# Refining a minibinder against a bacterial pleckstrin homology domain

The target is a bacterial pleckstrin homology domain-containing protein from Bacillaceae: MKRISSQSYFTVKRRIEWNKQYSVEVQHSLDLFEDKIVTSSQSFFLKDVFDLSYKPFSTGTGILYLHTNQGVFPFQIQSNPQDFIEAFRVLK

The starting design is a 65-residue, three-helix minibinder: DEERRFFRRYVRSLLDMAAQEEPDFTEEERRRLREEAERVWDSNGHDLRAARQAVFDLVLSYLEE

This is the structural model for those sequences.
């Protein structure tokens, strides 16, 4: 199966060292195929995803939202998702 | 009717997401936004796509405060 587009996203994990807390970013990807979008933890049939939207922050990061029949799923991203969203729209 | 049930499920998921992103999101605020979402549905002529976009924008602008 051929990956058509990919969008990096991250999650934040808390770590405790020497009784101090700090955060670590863990990188993942959203991968677009003809029939699905695959995340690090789940897959969505493309037919069940009816829209993608993006909210940028001034820091250069933002949130990509997957709007699905299962609900709205947010993904924190550090790069512009325009190519990913456009590829999605071509398939729809 | 089927589209309204789908809209309500979408709104519930959207408000669940908002509660996770905003620690100060109260049950009273959740109730108010749910009621506003019903008005959004009615004012958009029962157009599911338009109503979803409008309520998403509404909730997102609330989170930006």
């Amino acid at each position: 199966m051929k990956r058509i587009s990919s969008q990096s996203y991250f999650t934040v994990k808390r770590r405790i060292e020497w009784n101090k807390q700090y955060s670590v970013e863990v990188q993942h990807s959203l991968d677009l195929f003809e029939d699905k979008i695959v995340t690090s933890s789940q897959s969505f049939f493309l037919k069940d995803v009816f829209d993608l939207s993006y909210k940028p922050f001034s820091t250069g990061t933002g949130i990509l939202y997957l709007h699905t029949n299962q609900g709205v799923f947010p993904f924190q991203i550090q790069s512009n998702p325009q190519d990913f969203i456009e590829a999605f729209r071509v398939l729809k | 009717d089927e589209e309204r049930r789908f809209f309500r499920r979408y709104v519930r998921s959207l408000l669940d997401m908002a509660a996770q992103e905003e620690p100060d999101f109260t049950e009273e605020e959740r109730r108010r936004l749910r009621e506003e979402a019903e008005r959004v549905w009615d004012s958009n002529g029962h157009d599911l796509r338009a109503a979803r976009q409008a309520v998403f924008d509404l909730v997102l602008s609330y989170l930006e405060e």

The site lies on the target's β-strands and an adjoining loop. From binder helix 1, Y10 sits against target F50, H67 and V72 and hydrogen-bonds to H67. Binder S13 meets target G71 and hydrogen-bonds to the backbone of V72, while binder M17 covers target Y65, V72 and P74. From helix 3, R52 rests on target F50, F56 on Y65 and H67, and L60 on K55 and Y65. Binder E64, in the tail, forms a salt bridge with target K55.

All structures and binding effects here are computed, and none has been tested experimentally. Each candidate is made from, and compared with, the best design so far, called the template.

## 1. M17->I + E21->M

The helix 1 pair M17->I + E21->M is predicted to improve binding. Isoleucine keeps the old contacts with target Y65, V72 and P74. E21 only grazes the target, whereas M21 settles against target I63. A nonpolar side chain probably suits this hydrophobic patch better than a carboxylate, but neither substitution is tested alone. Both enter the template.

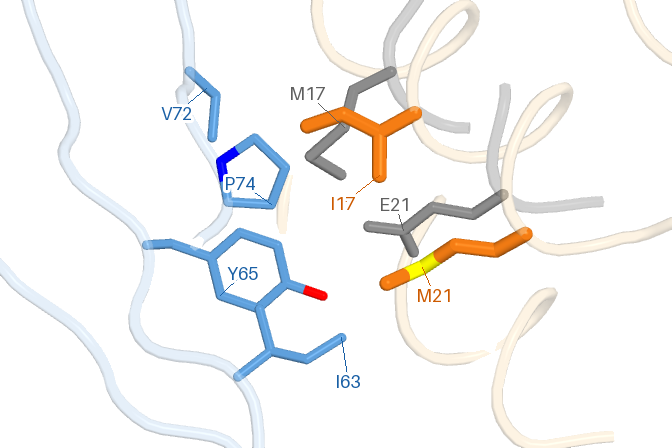
M17->I + E21->M, with old side chains in gray, new ones in orange, and target I63, Y65, V72 and P74 in blue. Here and below, any dashes link polar atoms that lie close in one sampled model; the text follows the consensus of the predictions, so the two can differ.

## 2. F56->V

With F56->V in helix 3, the candidate is predicted to bind much more weakly. Valine still reaches target H67 but loses Y65, and the binder shifts. Binder R9 loses its hydrogen bond to target N69, S13 parts from target G71, and L60 from target Y65. A new hydrogen bond from the binder's L63 backbone to target K55 does not compensate. The large ring seems to help seat the whole binder, and F56 stays.

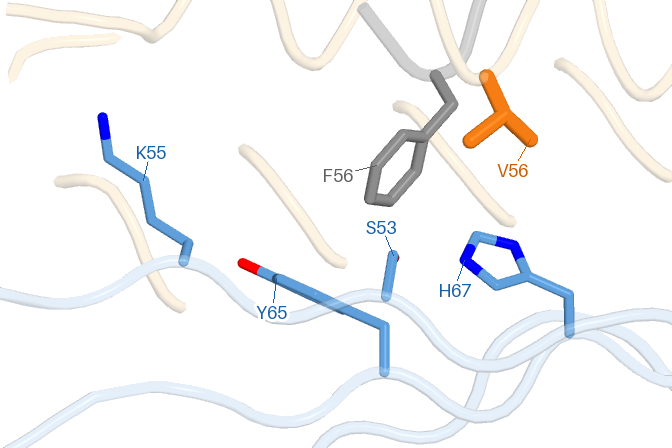
F56->V beside target S53, K55, Y65 and H67.

## 3. N44->P

N44->P, in the loop between helices 2 and 3, is predicted to improve binding. Neither residue consistently touches the target, so contacts do not explain the gain. Proline restricts the backbone and may steady the turn between the helices. P44 is carried forward.

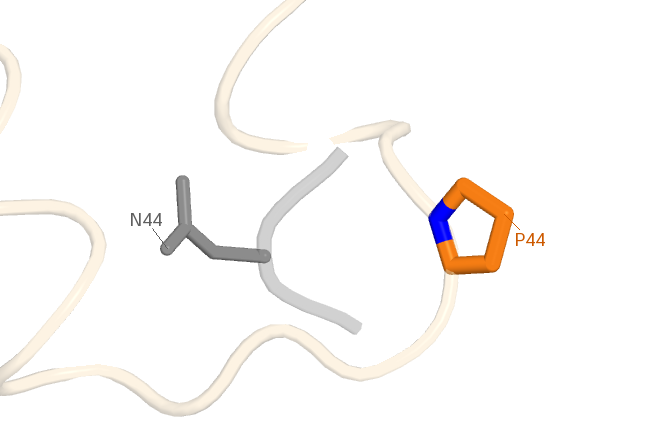
N44->P, with the old binder laid onto the new pose and no target residue close enough to draw.

## 4. R9->E + R52->E

Reversing charges in helices 1 and 3 with R9->E + R52->E is predicted to impair binding. In the template, R9 hydrogen-bonds to the backbone of target N69 and lies along Q70, while R52 rests on target F50. The candidate docks differently, with E9 bonding to the backbone of target V72 and E52 just brushing target H67. Glutamate lacks arginine's reach and hydrogen-bond donors, which could matter at either position. Both arginines remain.

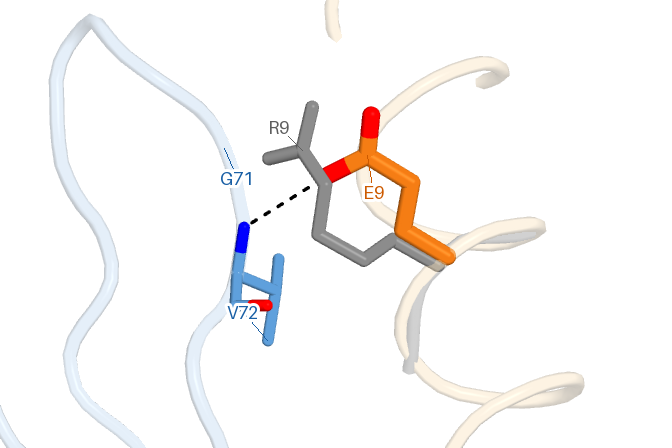
R9->E near target G71 and V72, with the old binder laid onto the new pose.

## 5. S13->Y + R52->F

S13->Y + R52->F, in helices 1 and 3, is predicted to impair binding severely. The template's S13 fits against target G71 and bonds to the V72 backbone, and its R52 meets target F50. The candidate cannot be placed reliably, so its contacts are unknown. Tyrosine may be too bulky so near the target's backbone, though the phenylalanine could also contribute. Neither is kept.

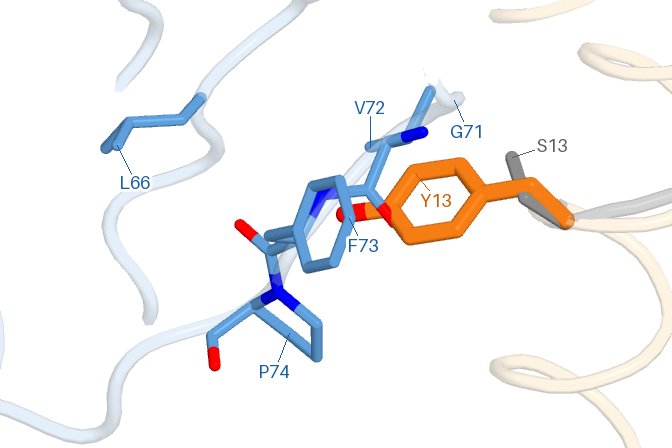
S13->Y laid onto the template's pose, near target L66, G71, V72, F73 and P74.

## 6. S13->R + F56->Y

The candidate carrying S13->R + F56->Y is predicted to bind far more weakly, and its position on the target is uncertain. Arginine may crowd the spot that serine occupies beside target G71. Tyrosine adds a hydroxyl to a ring that, in the template, nestles among target K55, Y65 and H67. Either change could be responsible, and both are dropped.

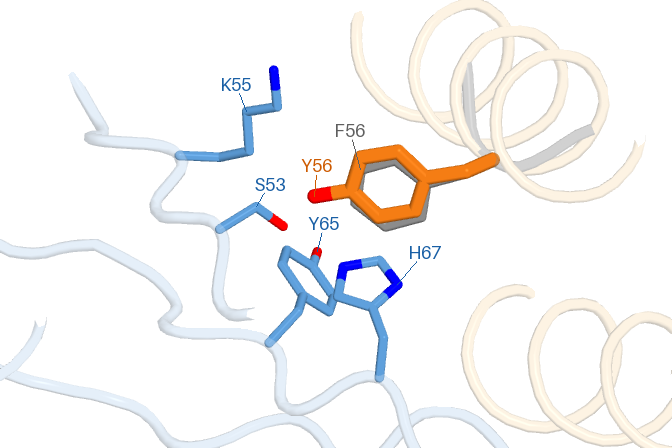
F56->Y laid onto the template's pose, near target S53, K55, Y65 and H67.

## 7. R8->G + V55->S

R8->G + V55->S, in helices 1 and 3, leaves predicted binding about the same. Neither position engages the target steadily before or after, which may explain the tolerance, although binder Y10 does lose its contact with target F50. The template is unchanged.

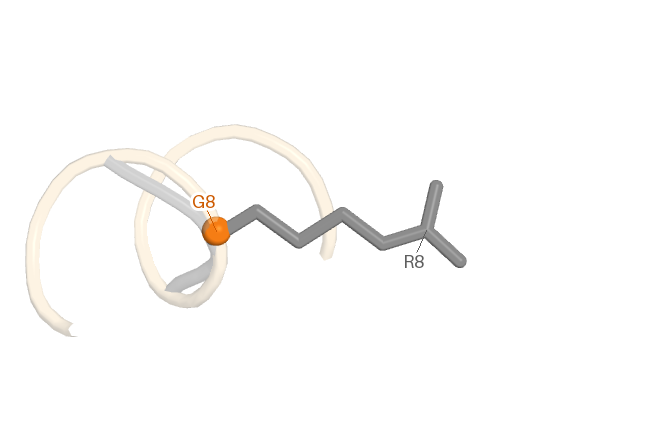
R8->G, with no target residue near enough to show.

## 8. R52->E + F56->L

Together in helix 3, R52->E + F56->L are predicted to impair binding greatly. The original residues span target F50, K55, Y65 and H67, and without them no dependable binding mode emerges. Losing the flat aromatic ring is a plausible cause, given the result for valine at 56, but the charge reversal may share the blame. The pair is discarded.

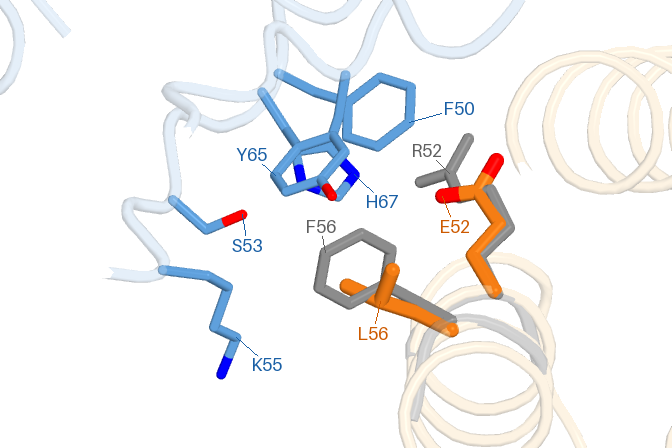
R52->E + F56->L laid onto the template's pose, near target F50, S53, K55, Y65 and H67.

## 9. V40->I

V40->I in helix 2 makes little difference to predicted binding. Neither valine nor the slightly larger isoleucine has a lasting contact with the target, consistent with a mild change away from the interface. The template keeps V40.

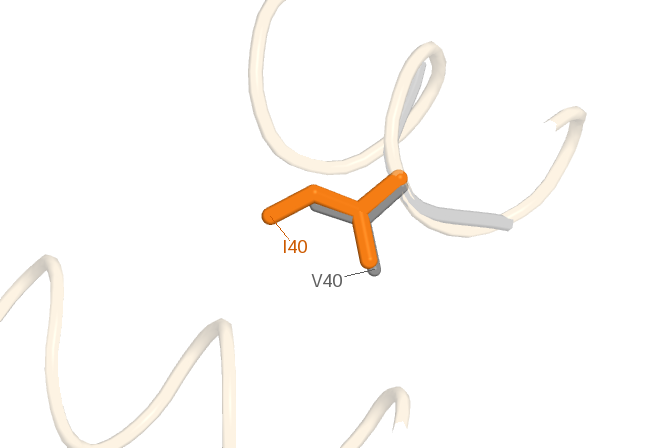
V40->I, with no target residue within drawing range.

## 10. I17->K

I17->K in helix 1 is predicted to weaken binding sharply. Isoleucine lies against target V72 and P74, whereas the lysine candidate finds no convincing fit. Both methionine and isoleucine are accommodated here, suggesting that this patch needs nonpolar cover and offers little to offset a buried charge. I17 stays.

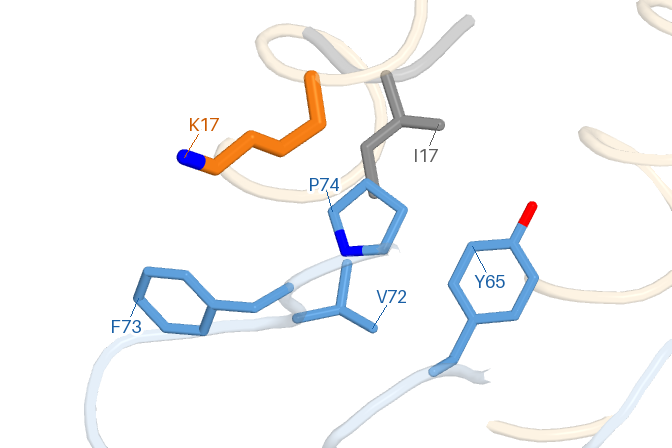
I17->K beside target Y65, V72, F73 and P74.

## 11. Y10->S

After Y10->S in helix 1, the binder is predicted to bind much more weakly. Tyrosine contacts target F50, H67 and V72 and hydrogen-bonds to H67. With serine, the arrangement of the complex is uncertain. Serine retains a hydroxyl but probably cannot reach the histidine or fill the space left by the ring. Y10 is retained.

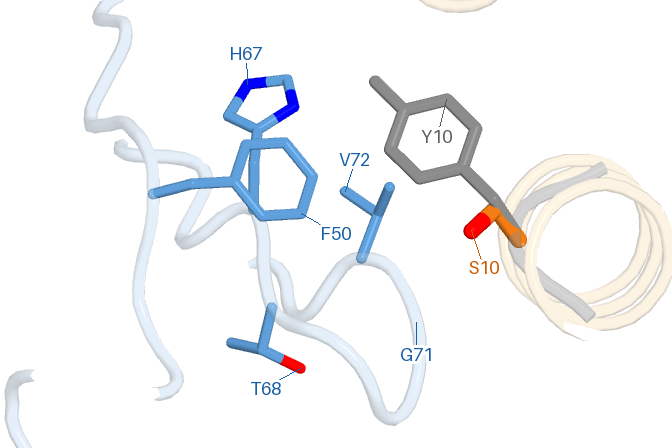
Y10->S laid onto the template's pose, near target F50, H67, T68, G71 and V72.

## 12. L14->D

L14->D in helix 1 is predicted to impair binding heavily. Leucine makes a hydrophobic contact with target V72, and the aspartate candidate has no trustworthy placement. Stripping water from a carboxylate beside valine is likely to be costly, and aspartate may also destabilize the helix. The substitution is set aside.

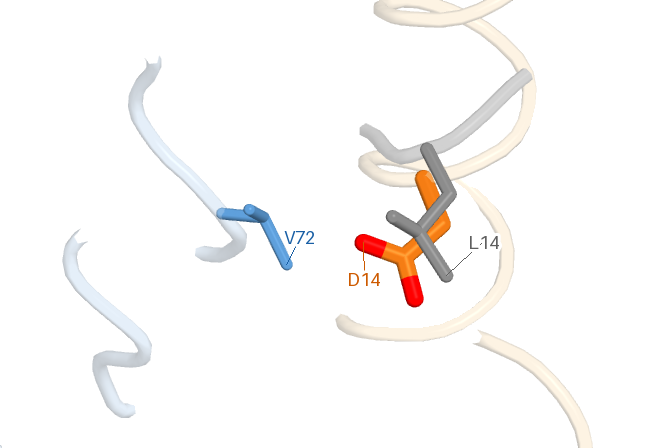
L14->D laid onto the template's pose, next to target V72.

## 13. E38->N + L63->I

With E38->N + L63->I, in helix 2 and the tail, the candidate is predicted to bind more tightly. Position 38 stays off the interface, and binder I63 gains only a glancing touch on target Y65. Firmer contacts appear elsewhere: binder I17 meets target Y65, M21 meets target P74, and E65 meets target F57. The benefit may therefore be indirect, and it cannot be assigned to either substitution. Both join the template.

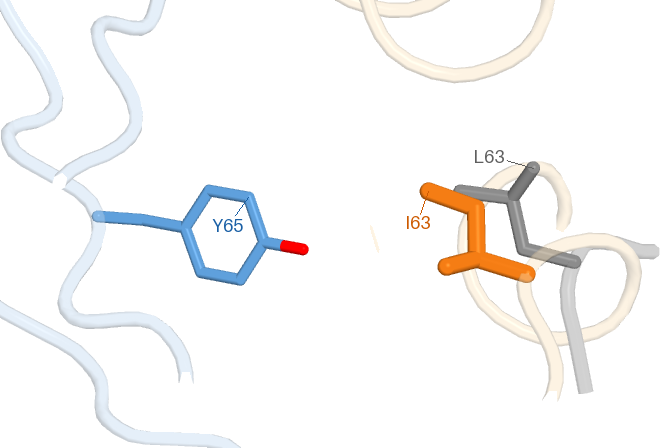
L63->I beside target Y65.

## 14. R52->P

R52->P in helix 3 is predicted to impair binding severely. Proline loses arginine's contact with target F50. Binder S13 gains a contact with target V72, but M21 separates from target P74 and E65 from target F57. Besides giving up the long side chain, proline lacks the backbone hydrogen-bond donor that a helix uses and may distort it. R52 remains.

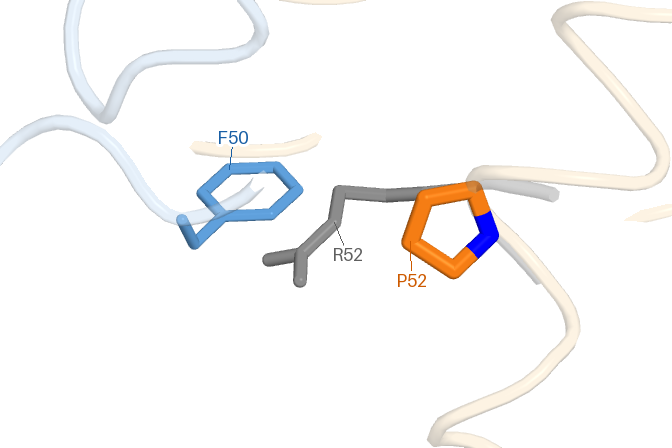
R52->P beside target F50.

## 15. L14->K

The helix 1 substitution L14->K gives a candidate predicted to bind far more weakly. Leucine rests against target V72, while lysine leaves the docking unresolved. Both charges now fare badly here, which points to a need for hydrophobic character. L14 is kept.

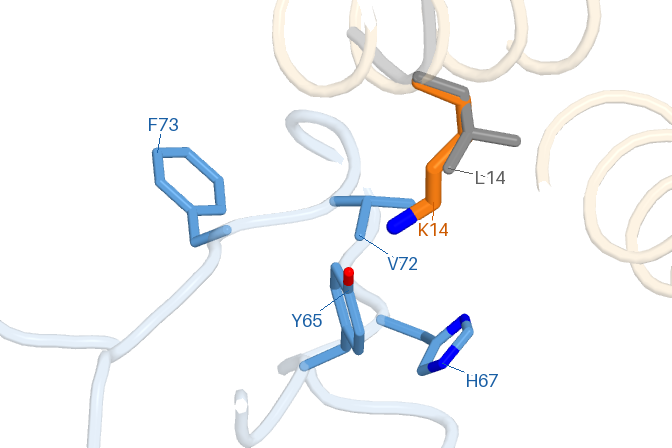
L14->K laid onto the template's pose, near target Y65, H67, V72 and F73.

## 16. R9->H

R9->H in helix 1 is predicted to impair binding. Histidine preserves the contact with target Q70 but loses the hydrogen bond to the N69 backbone, presumably because it is shorter. Glutamate at this position also lacks that bond, supporting the idea that it matters. The template keeps R9.

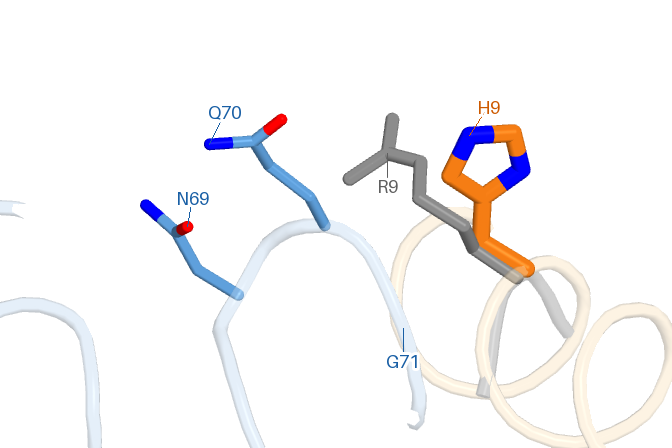
R9->H beside target N69, Q70 and G71.

## 17. F6->I

F6->I, early in helix 1, is predicted to improve binding. Phenylalanine only skims target N69, whereas isoleucine tucks against both F50 and N69. The compact, branched side chain apparently fits this spot better than the larger ring. I6 is carried forward.

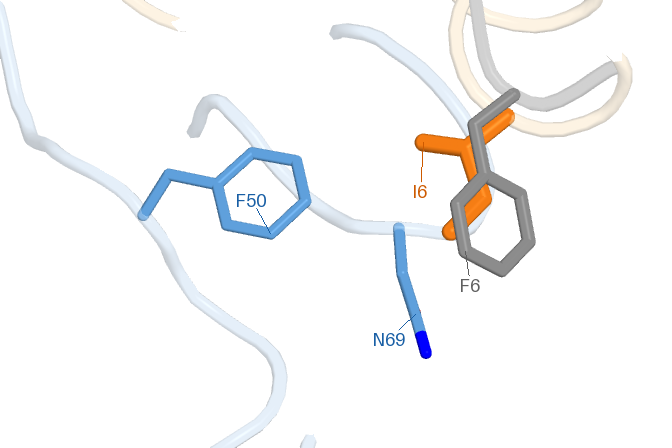
F6->I beside target F50 and N69.

## 18. L60->T

With L60->T in helix 3, predicted binding is essentially unchanged. Leucine touches target K55 and Y65, and the shorter threonine keeps only Y65. The contact with K55 thus seems dispensable at this position, but with no gain the template retains L60.

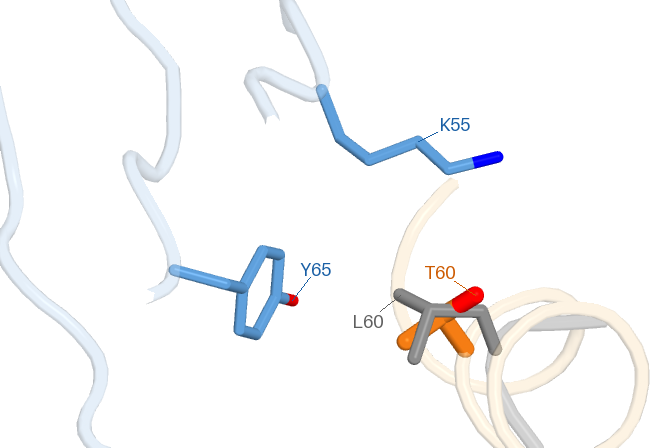
L60->T beside target K55 and Y65.

## The resulting design

The best design combines F6->I + M17->I + E21->M + E38->N + N44->P + L63->I. It is predicted to bind far more tightly than the starting design, and its interface is modeled with confidence.

Its sequence is: DEERRIFRRYVRSLLDIAAQMEPDFTEEERRRLREEANRVWDSPGHDLRAARQAVFDLVLSYIEE

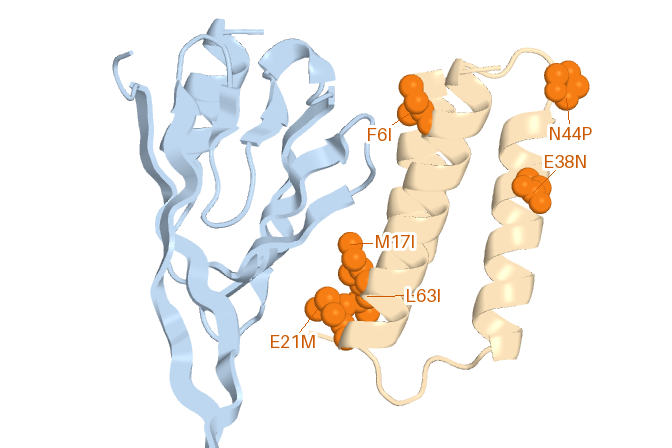
The final complex, with the target in pale blue, the binder in pale orange, and side chains that differ from the start as orange spheres.

## What this target wants from a binder

The predictions favor a helix that lays nonpolar side chains across the target's strands: binder I6 at target F50, L14 at V72, I17 across Y65, V72 and P74, and M21 at I63. They also favor aromatic rings around target H67, with binder Y10 supplying a hydrogen bond and F56 extending from helix 3 to target K55 and Y65.

Along the target's N69 to V72 stretch, the preferred designs hydrogen-bond to the backbone through a long arginine at binder position 9 and a small serine at 13. Binder R52 covers target F50, and in the final model binder E65 meets target F57 and bonds to the S58 backbone. Position 60 tolerates threonine, and proline is favored at loop position 44, away from the interface.

The predictions argue against charge at binder position 14, lysine at 17, small side chains at 10 or 56, histidine at 9, and proline at 52. Bulky residues at 13 and glutamate at 9 or 52 also look unfavorable, although that evidence comes only from paired substitutions.